# Nanobody mutants against PSB27-H1

The target is the chloroplastic photosystem II repair protein PSB27-H1 from Arabidopsis thaliana.

Target sequence: AEDEEYIKDTSAVISKVRSTLSMQKTDPNVADAVAELREASNSWVAKYRKEKALLGKASFRDIYSALNAVSGHYVSFGPTAPIPAKRKARILEEMETAEKALTRGR

Starting nanobody, numbered sequentially along the chain: EVQLVESGGGVVQPGRSLRLSCAASGFTLSYDLMHWVRQAPGKGLEWIGNILDEEPPSYNPSLKSLVTISRDDSTNTLYLQMNSLRAEDTAIYYCARDDIGNIAEGYWGKGTLVTVSS

Here is the predicted structure of the unmutated complex.
Amino acid sequence: AEDEEYIKDTSAVISKVRSTLSMQKTDPNVADAVAELREASNSWVAKYRKEKALLGKASFRDIYSALNAVSGHYVSFGPTAPIPAKRKARILEEMETAEKALTRGR
Amino acid sequence: EVQLVESGGGVVQPGRSLRLSCAASGFTLSYDLMHWVRQAPGKGLEWIGNILDEEPPSYNPSLKSLVTISRDDSTNTLYLQMNSLRAEDTAIYYCARDDIGNIAEGYWGKGTLVTVSS
């Protein structure tokens, strides 16, 4: 029920981060993808941040941290500024860690 | 546990400089968007600036000439350097971690009081 919905929603956000960050900077759809990711991130945070049972989960902490890193880039530099390669690698590594925690129920 | 502890406030004379510190634990400062914000007595919140990763800080244009934000990754500490302080700079100064573009919902320290008085 709630765990199934959390896993589904979190997996979807992870997928959206990966697809958006893998786009070439010349892709004409980058701005739209970034806007969609922002909406997905805001929805995920609004839905799950207030659930006390999730605050202790590694998957939640790792995803929340990664989403903040992505959002922080676009807040600081604008929605069309490419994320520097070093920051992108760290975000994707954190997503992988989060996905592993998620599949373990953590 | 995430913690943000501001320090370095106190009473200073007009025209002096002061550096505030924000010690972070429970997360790595450079990975998150960090802000400095202040609140003068009886006034609303005023954004000072932010910093992210290795990029240059961004500043409130009205304060840009007076402040510098920096970060020491080895001590996980955020700094706010303030110069040429005036009485209107009297305020509680907060550091805050952004929440997905929504600073109001972010994680805030308890603040450090700066009083500029002769």

All complexes here are computer models, and every binding outcome is predicted from them rather than measured.

## 1. I100N

This mutant replaces isoleucine with polar asparagine in the nanobody's CDR3. The starting design cannot be placed reliably on the target, so the contacts of I100 are unknown. Predicted affinity falls, and the start remains the running best. The mutant's placement is also uncertain, leaving no contacts to explain the drop.

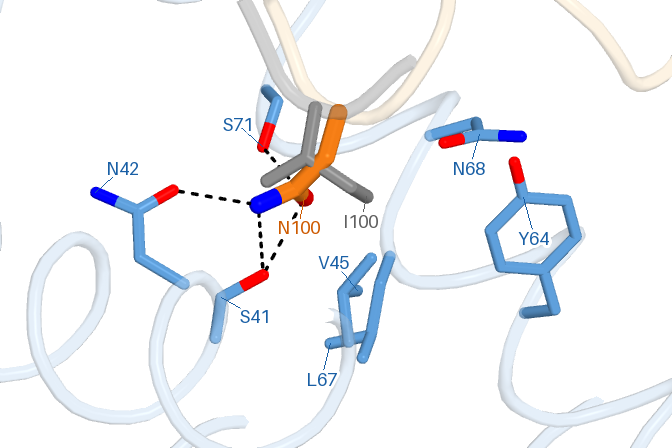
I100N, with the old side chain gray, the new one orange and target residues, including V45, L67 and N68, blue. Here and below, any dashes link polar atoms that lie close in one sampled model; a bond that most other predictions lack is treated as absent in the text.

## 2. S30D, E55F, S58K

CDR1 gains an aspartate, and CDR2 a phenylalanine and a lysine, replacing residues whose contacts are unknown. The mutant is predicted to bind far better and becomes the running best.

The complex is now well defined. Binder D30 forms a salt bridge with target R90, and F55 rests against target F77 and P84. K58 lies along target F77 and hydrogen-bonds to the backbone of S76. Charge pairing and nonpolar contact may both help, but no single mutation can be credited.

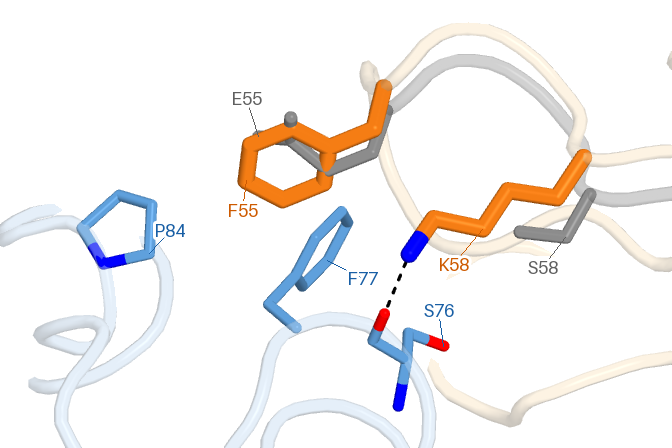
E55F and S58K beside target S76, F77 and P84.

## 3. Y31S, K58N, I100L

Binder Y31 touches target S65, A69, R90, I91 and E94, with a hydrogen bond to E94 and a backbone hydrogen bond to R87. K58 meets target S76 and F77. I100 sits among target N42, V45, Y64, L67, N68 and S71, making a backbone hydrogen bond to N68.

Predicted affinity decreases sharply, so mutant 2 stays the running best. No reliable binding mode remains. Shortening the tyrosine and lysine could remove much of the interface, though this mutant cannot separate the three effects.

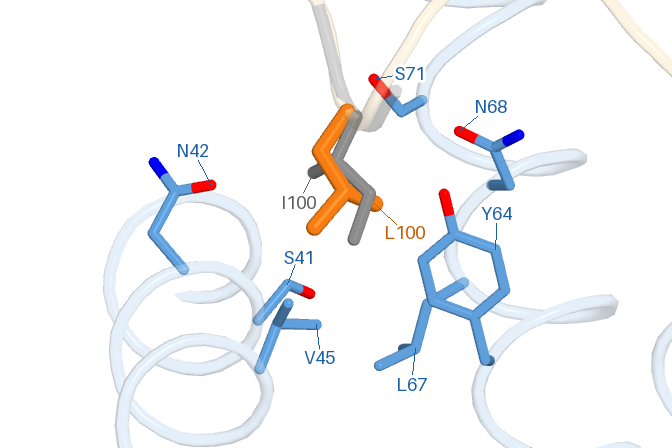
I100L among target residues including V45, Y64, L67 and N68.

## 4. D32F

In CDR1, D32 hydrogen-bonds to target N68. With phenylalanine there, predicted affinity is about the same, and the mutation is not carried forward.

The ring lies against target S65 and N68. Binder D30 gains a backbone hydrogen bond to target R87, and E105 a salt bridge to target R49. Meanwhile, binder D98 loses its backbone hydrogen bond to target N68, and I100 its contact with target Y64. These changes may roughly cancel.

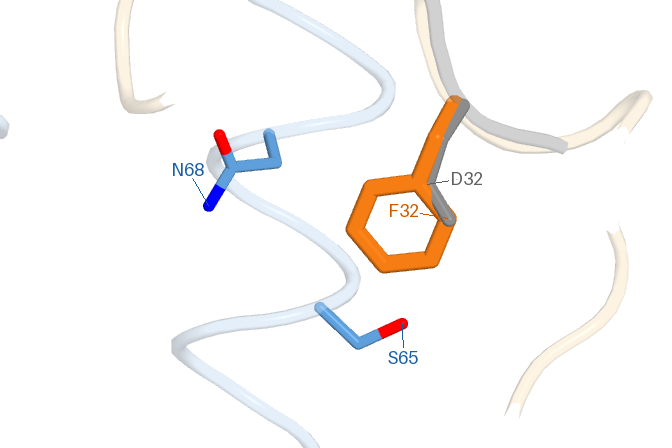
D32F next to target S65 and N68.

## 5. D99F

D99 in CDR3 makes a salt bridge with target R49 and a hydrogen bond to Y64. Substituting phenylalanine is predicted to impair binding severely, and the running best keeps D99. The model no longer settles on a placement, plausibly because an uncharged ring can supply neither polar interaction.

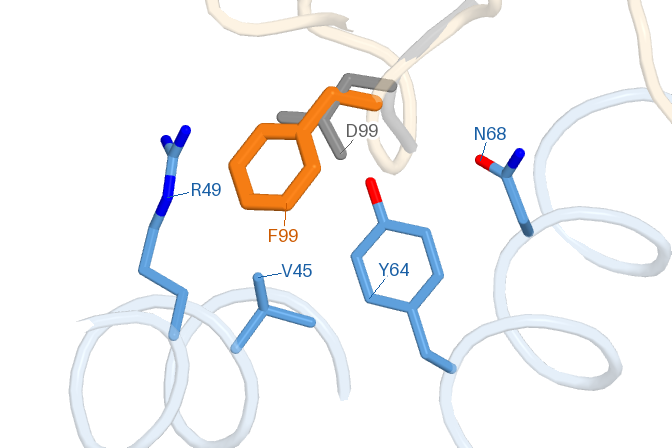
D99F with target V45, R49, Y64 and N68.

## 6. L52S, F55Y, G101D

In CDR2, L52 touches target H73 and R87, while F55 touches target F77 and P84. G101 in CDR3 has a backbone hydrogen bond to target S71. This combination is predicted to bind far worse and is set aside.

Its position on the target is uncertain. Serine may lose leucine's nonpolar contacts, aspartate may crowd the space beside glycine, or the tyrosine hydroxyl may fit poorly. The cause cannot be narrowed to one mutation.

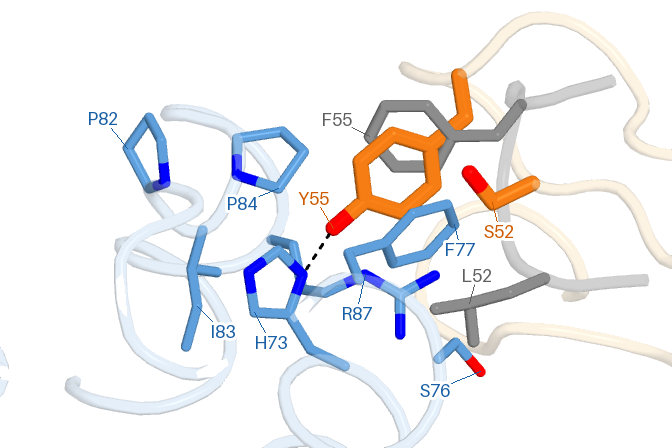
F55Y and L52S near target residues including H73, F77, P84 and R87.

## 7. I100L

Leucine is now tried alone at binder position 100, where isoleucine contacts target N42, V45, Y64, L67, N68 and S71. Predicted affinity rises greatly, making this the running best.

L100 nestles against target V45, L67 and N68 and keeps the backbone hydrogen bond to N68. Binder Y31 loses contact with target S65, and D32 its hydrogen bond to target N68. These reduced contacts do not explain the gain, although leucine, which branches farther from the backbone, may fit this helical surface with less strain. The drop in mutant 3 therefore probably involved Y31S, K58N or both.

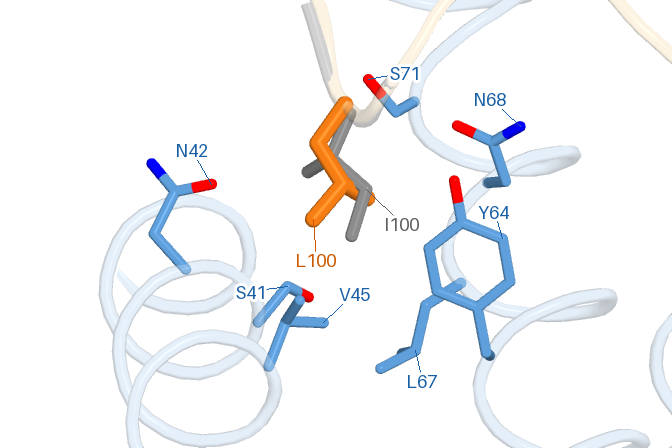
I100L with target residues including N42, V45, L67 and N68.

## 8. D30Q

Binder D30 pairs with the positive charge of target R90. With neutral glutamine in its place, predicted affinity falls steeply, and mutant 7 remains the running best.

Q30 only grazes target R87. Its neighbor Y31 loses contact with target A69 and I91, along with the hydrogen bond to E94. Binder L52 gains contact with target G72, while D53 meets target R87 and takes up a salt bridge to R90. These evidently do not compensate, suggesting that the charge pair at position 30 also helps seat Y31.

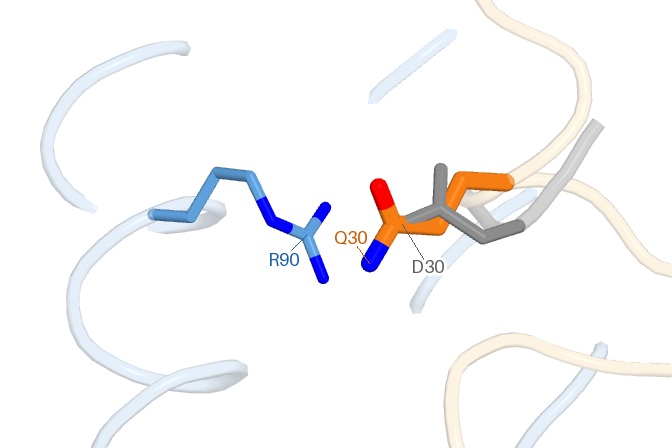
D30Q beside target R90.

## 9. F55A

This mutation removes the CDR2 ring that rests on target F77 and P84. It is predicted to improve binding and joins the running best.

A55 still touches target F77 but no longer reaches P84, and binder L52 gains contact with target G72. A smaller side chain may let the loop settle more comfortably against the helix.

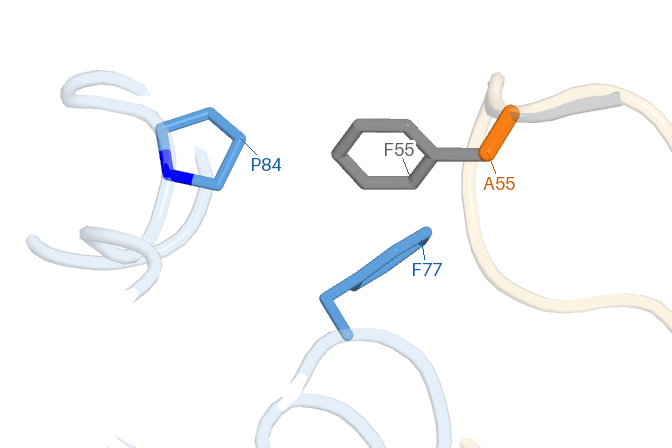
F55A alongside target F77 and P84.

## 10. Y31H, R97M, L100S

Binder Y31 contacts target A69, R87, R90, I91 and E94. In CDR3, R97 only brushes target Y64 and N68, whereas L100 sits against target V45, L67 and N68. Together the mutations cause a large decrease in predicted affinity, and none is kept.

The modeled complex becomes unreliable. Histidine may fall short of tyrosine's partners, and serine offers little to a nonpolar patch, but a role for R97M cannot be excluded.

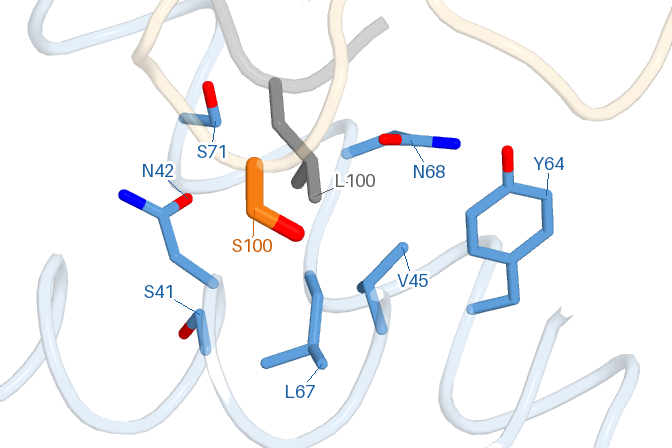
L100S among target residues including V45, L67 and N68.

## 11. N102S

N102 in CDR3 has no persistent contact with the target. Serine leaves predicted affinity essentially unchanged, so mutant 9 stays the running best. S102 likewise finds no steady partner, which probably explains the tolerance. Binder L52 picks up target R87, and L100 target Y64, without evident benefit.

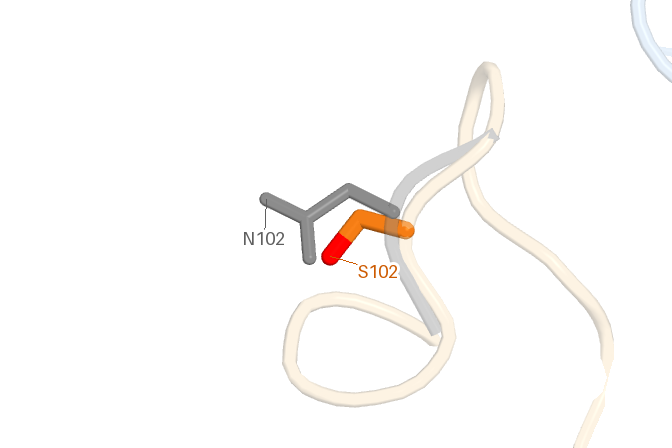
N102S, with no target residue near enough to be drawn.

## 12. D99F

This mutation is repeated in a binder that now carries A55 and L100, with D99 still bonded to target R49 and Y64. The mutant is predicted to bind far worse and is dropped.

This time F99 can be placed, against target V45 and Y64. Binder E105 pairs with target R49, D32 hydrogen-bonds to target N68, and L52 trades target G72 for F77. However, binder T28 loses its hydrogen bond to target R90, and L100 its packing against target N68. Nonpolar contact seems a poor substitute for the aspartate's polar bonds.

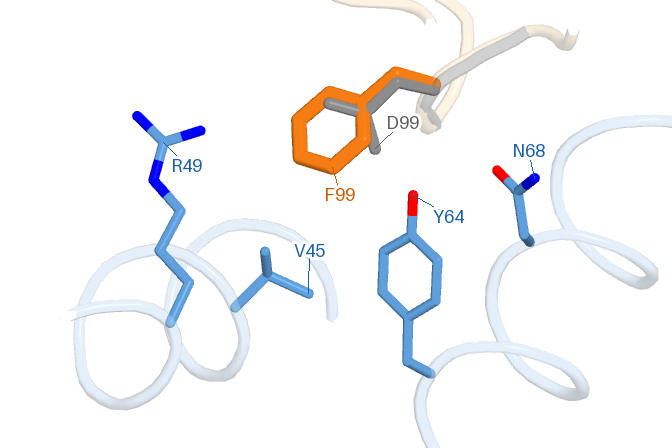
D99F near target V45, R49, Y64 and N68.

## 13. D32Y

In the running best, D32 makes only light contact with target N68 and A69. Tyrosine is predicted to impair binding greatly, so the aspartate stays.

Y32 lies against target S65 and N68, as phenylalanine did. Binder Y31 gains target A66, L52 touches target R87, and D53 forms a salt bridge with that arginine. Lost are the hydrogen bonds from binder T28 to target R90 and from D98 to target N68, plus the contact of binder L33 with target V75. Since D32F was tolerated, the hydroxyl may be responsible, or the binder with A55 and L100 may accommodate a ring less easily.

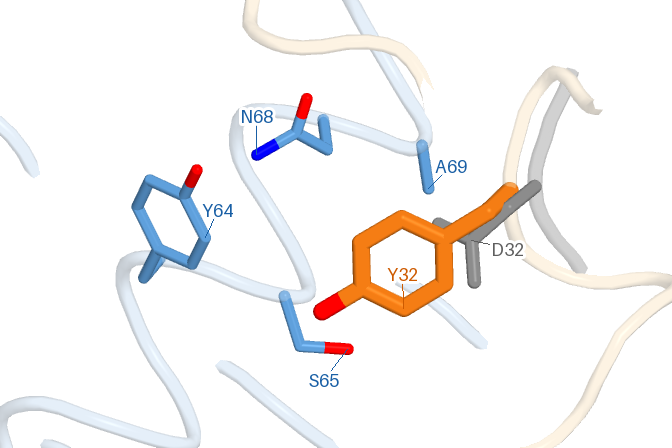
D32Y with target Y64, S65, N68 and A69.

## 14. D98T

D98 in CDR3 meets target N68 through a backbone hydrogen bond. On changing it to threonine, predicted affinity falls sharply, and the running best is unchanged.

T98 keeps that bond, but contacts shift elsewhere. Binder T28, L33 and L52 lose target R90, V75 and G72, respectively, while binder Y31, D32 and L52 gain interactions with target A66, N68 and F77. The direct contact does not explain the drop, and aspartate may instead support the shape of CDR3.

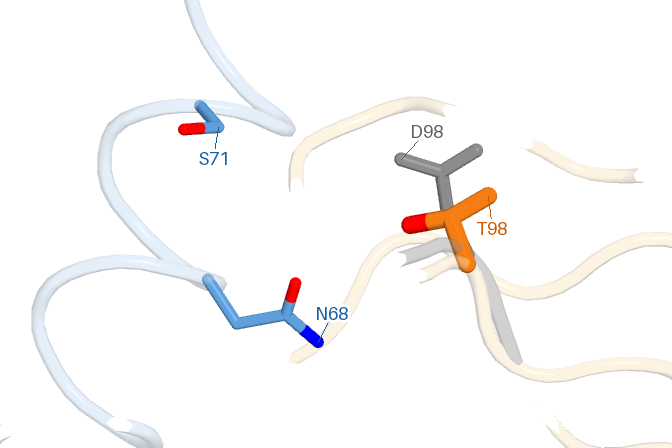
D98T beside target N68 and S71.

## 15. L52W

Binder L52 lies against target G72 and H73. With tryptophan, the nanobody is predicted to bind far worse, and leucine is retained. No dependable placement emerges. The bulky indole may not fit where CDR2 comes close to the target helix.

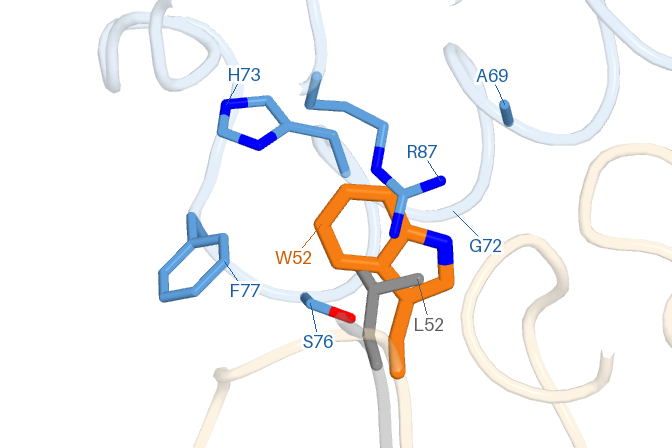
L52W near target residues including G72, H73, F77 and R87.

## What the predictions favor

The best design overall is mutant 9. It carries S30D, E55A, S58K and I100L relative to the start, is predicted to bind far better, and has a confidently modeled interface.

Final sequence: EVQLVESGGGVVQPGRSLRLSCAASGFTLDYDLMHWVRQAPGKGLEWIGNILDEAPPKYNPSLKSLVTISRDDSTNTLYLQMNSLRAEDTAIYYCARDDLGNIAEGYWGKGTLVTVSS

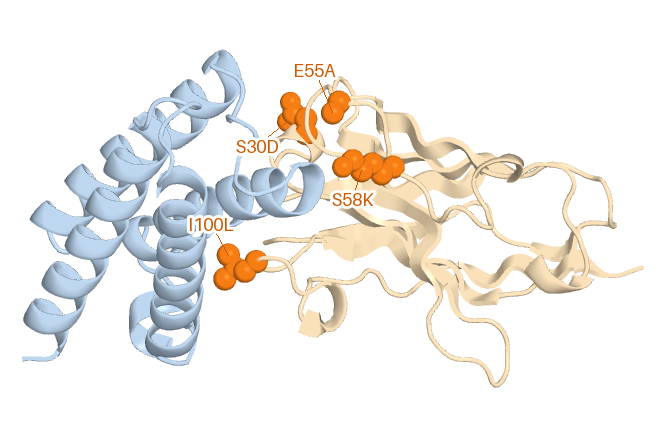
The whole final complex, with the target pale blue, the binder pale orange and side chains that differ from the start as orange spheres.

The predictions favor acidic binder residues opposite the target's arginines: D30 at R90, supported by binder T28, and D99 at R49 and Y64. Binder Y31 supplies a ring against target A69, R90 and I91 and a hydrogen bond to E94, although it was never mutated alone.

For nonpolar contacts, the models prefer modest aliphatic side chains: L100 against target V45 and L67, L52 against target G72 and H73, and A55 against target F77. Binder L33 covers target G72 and V75. Backbone hydrogen bonds link binder D98 and L100 to target N68, G101 to target S71, and K58 to target S76.

The predictions argue against replacing the binder's aspartates at 30, 98 and 99, even when a backbone bond survives or another acid takes over the salt bridge. They also disfavor a small polar residue at 100, tryptophan at 52 and tyrosine at 32.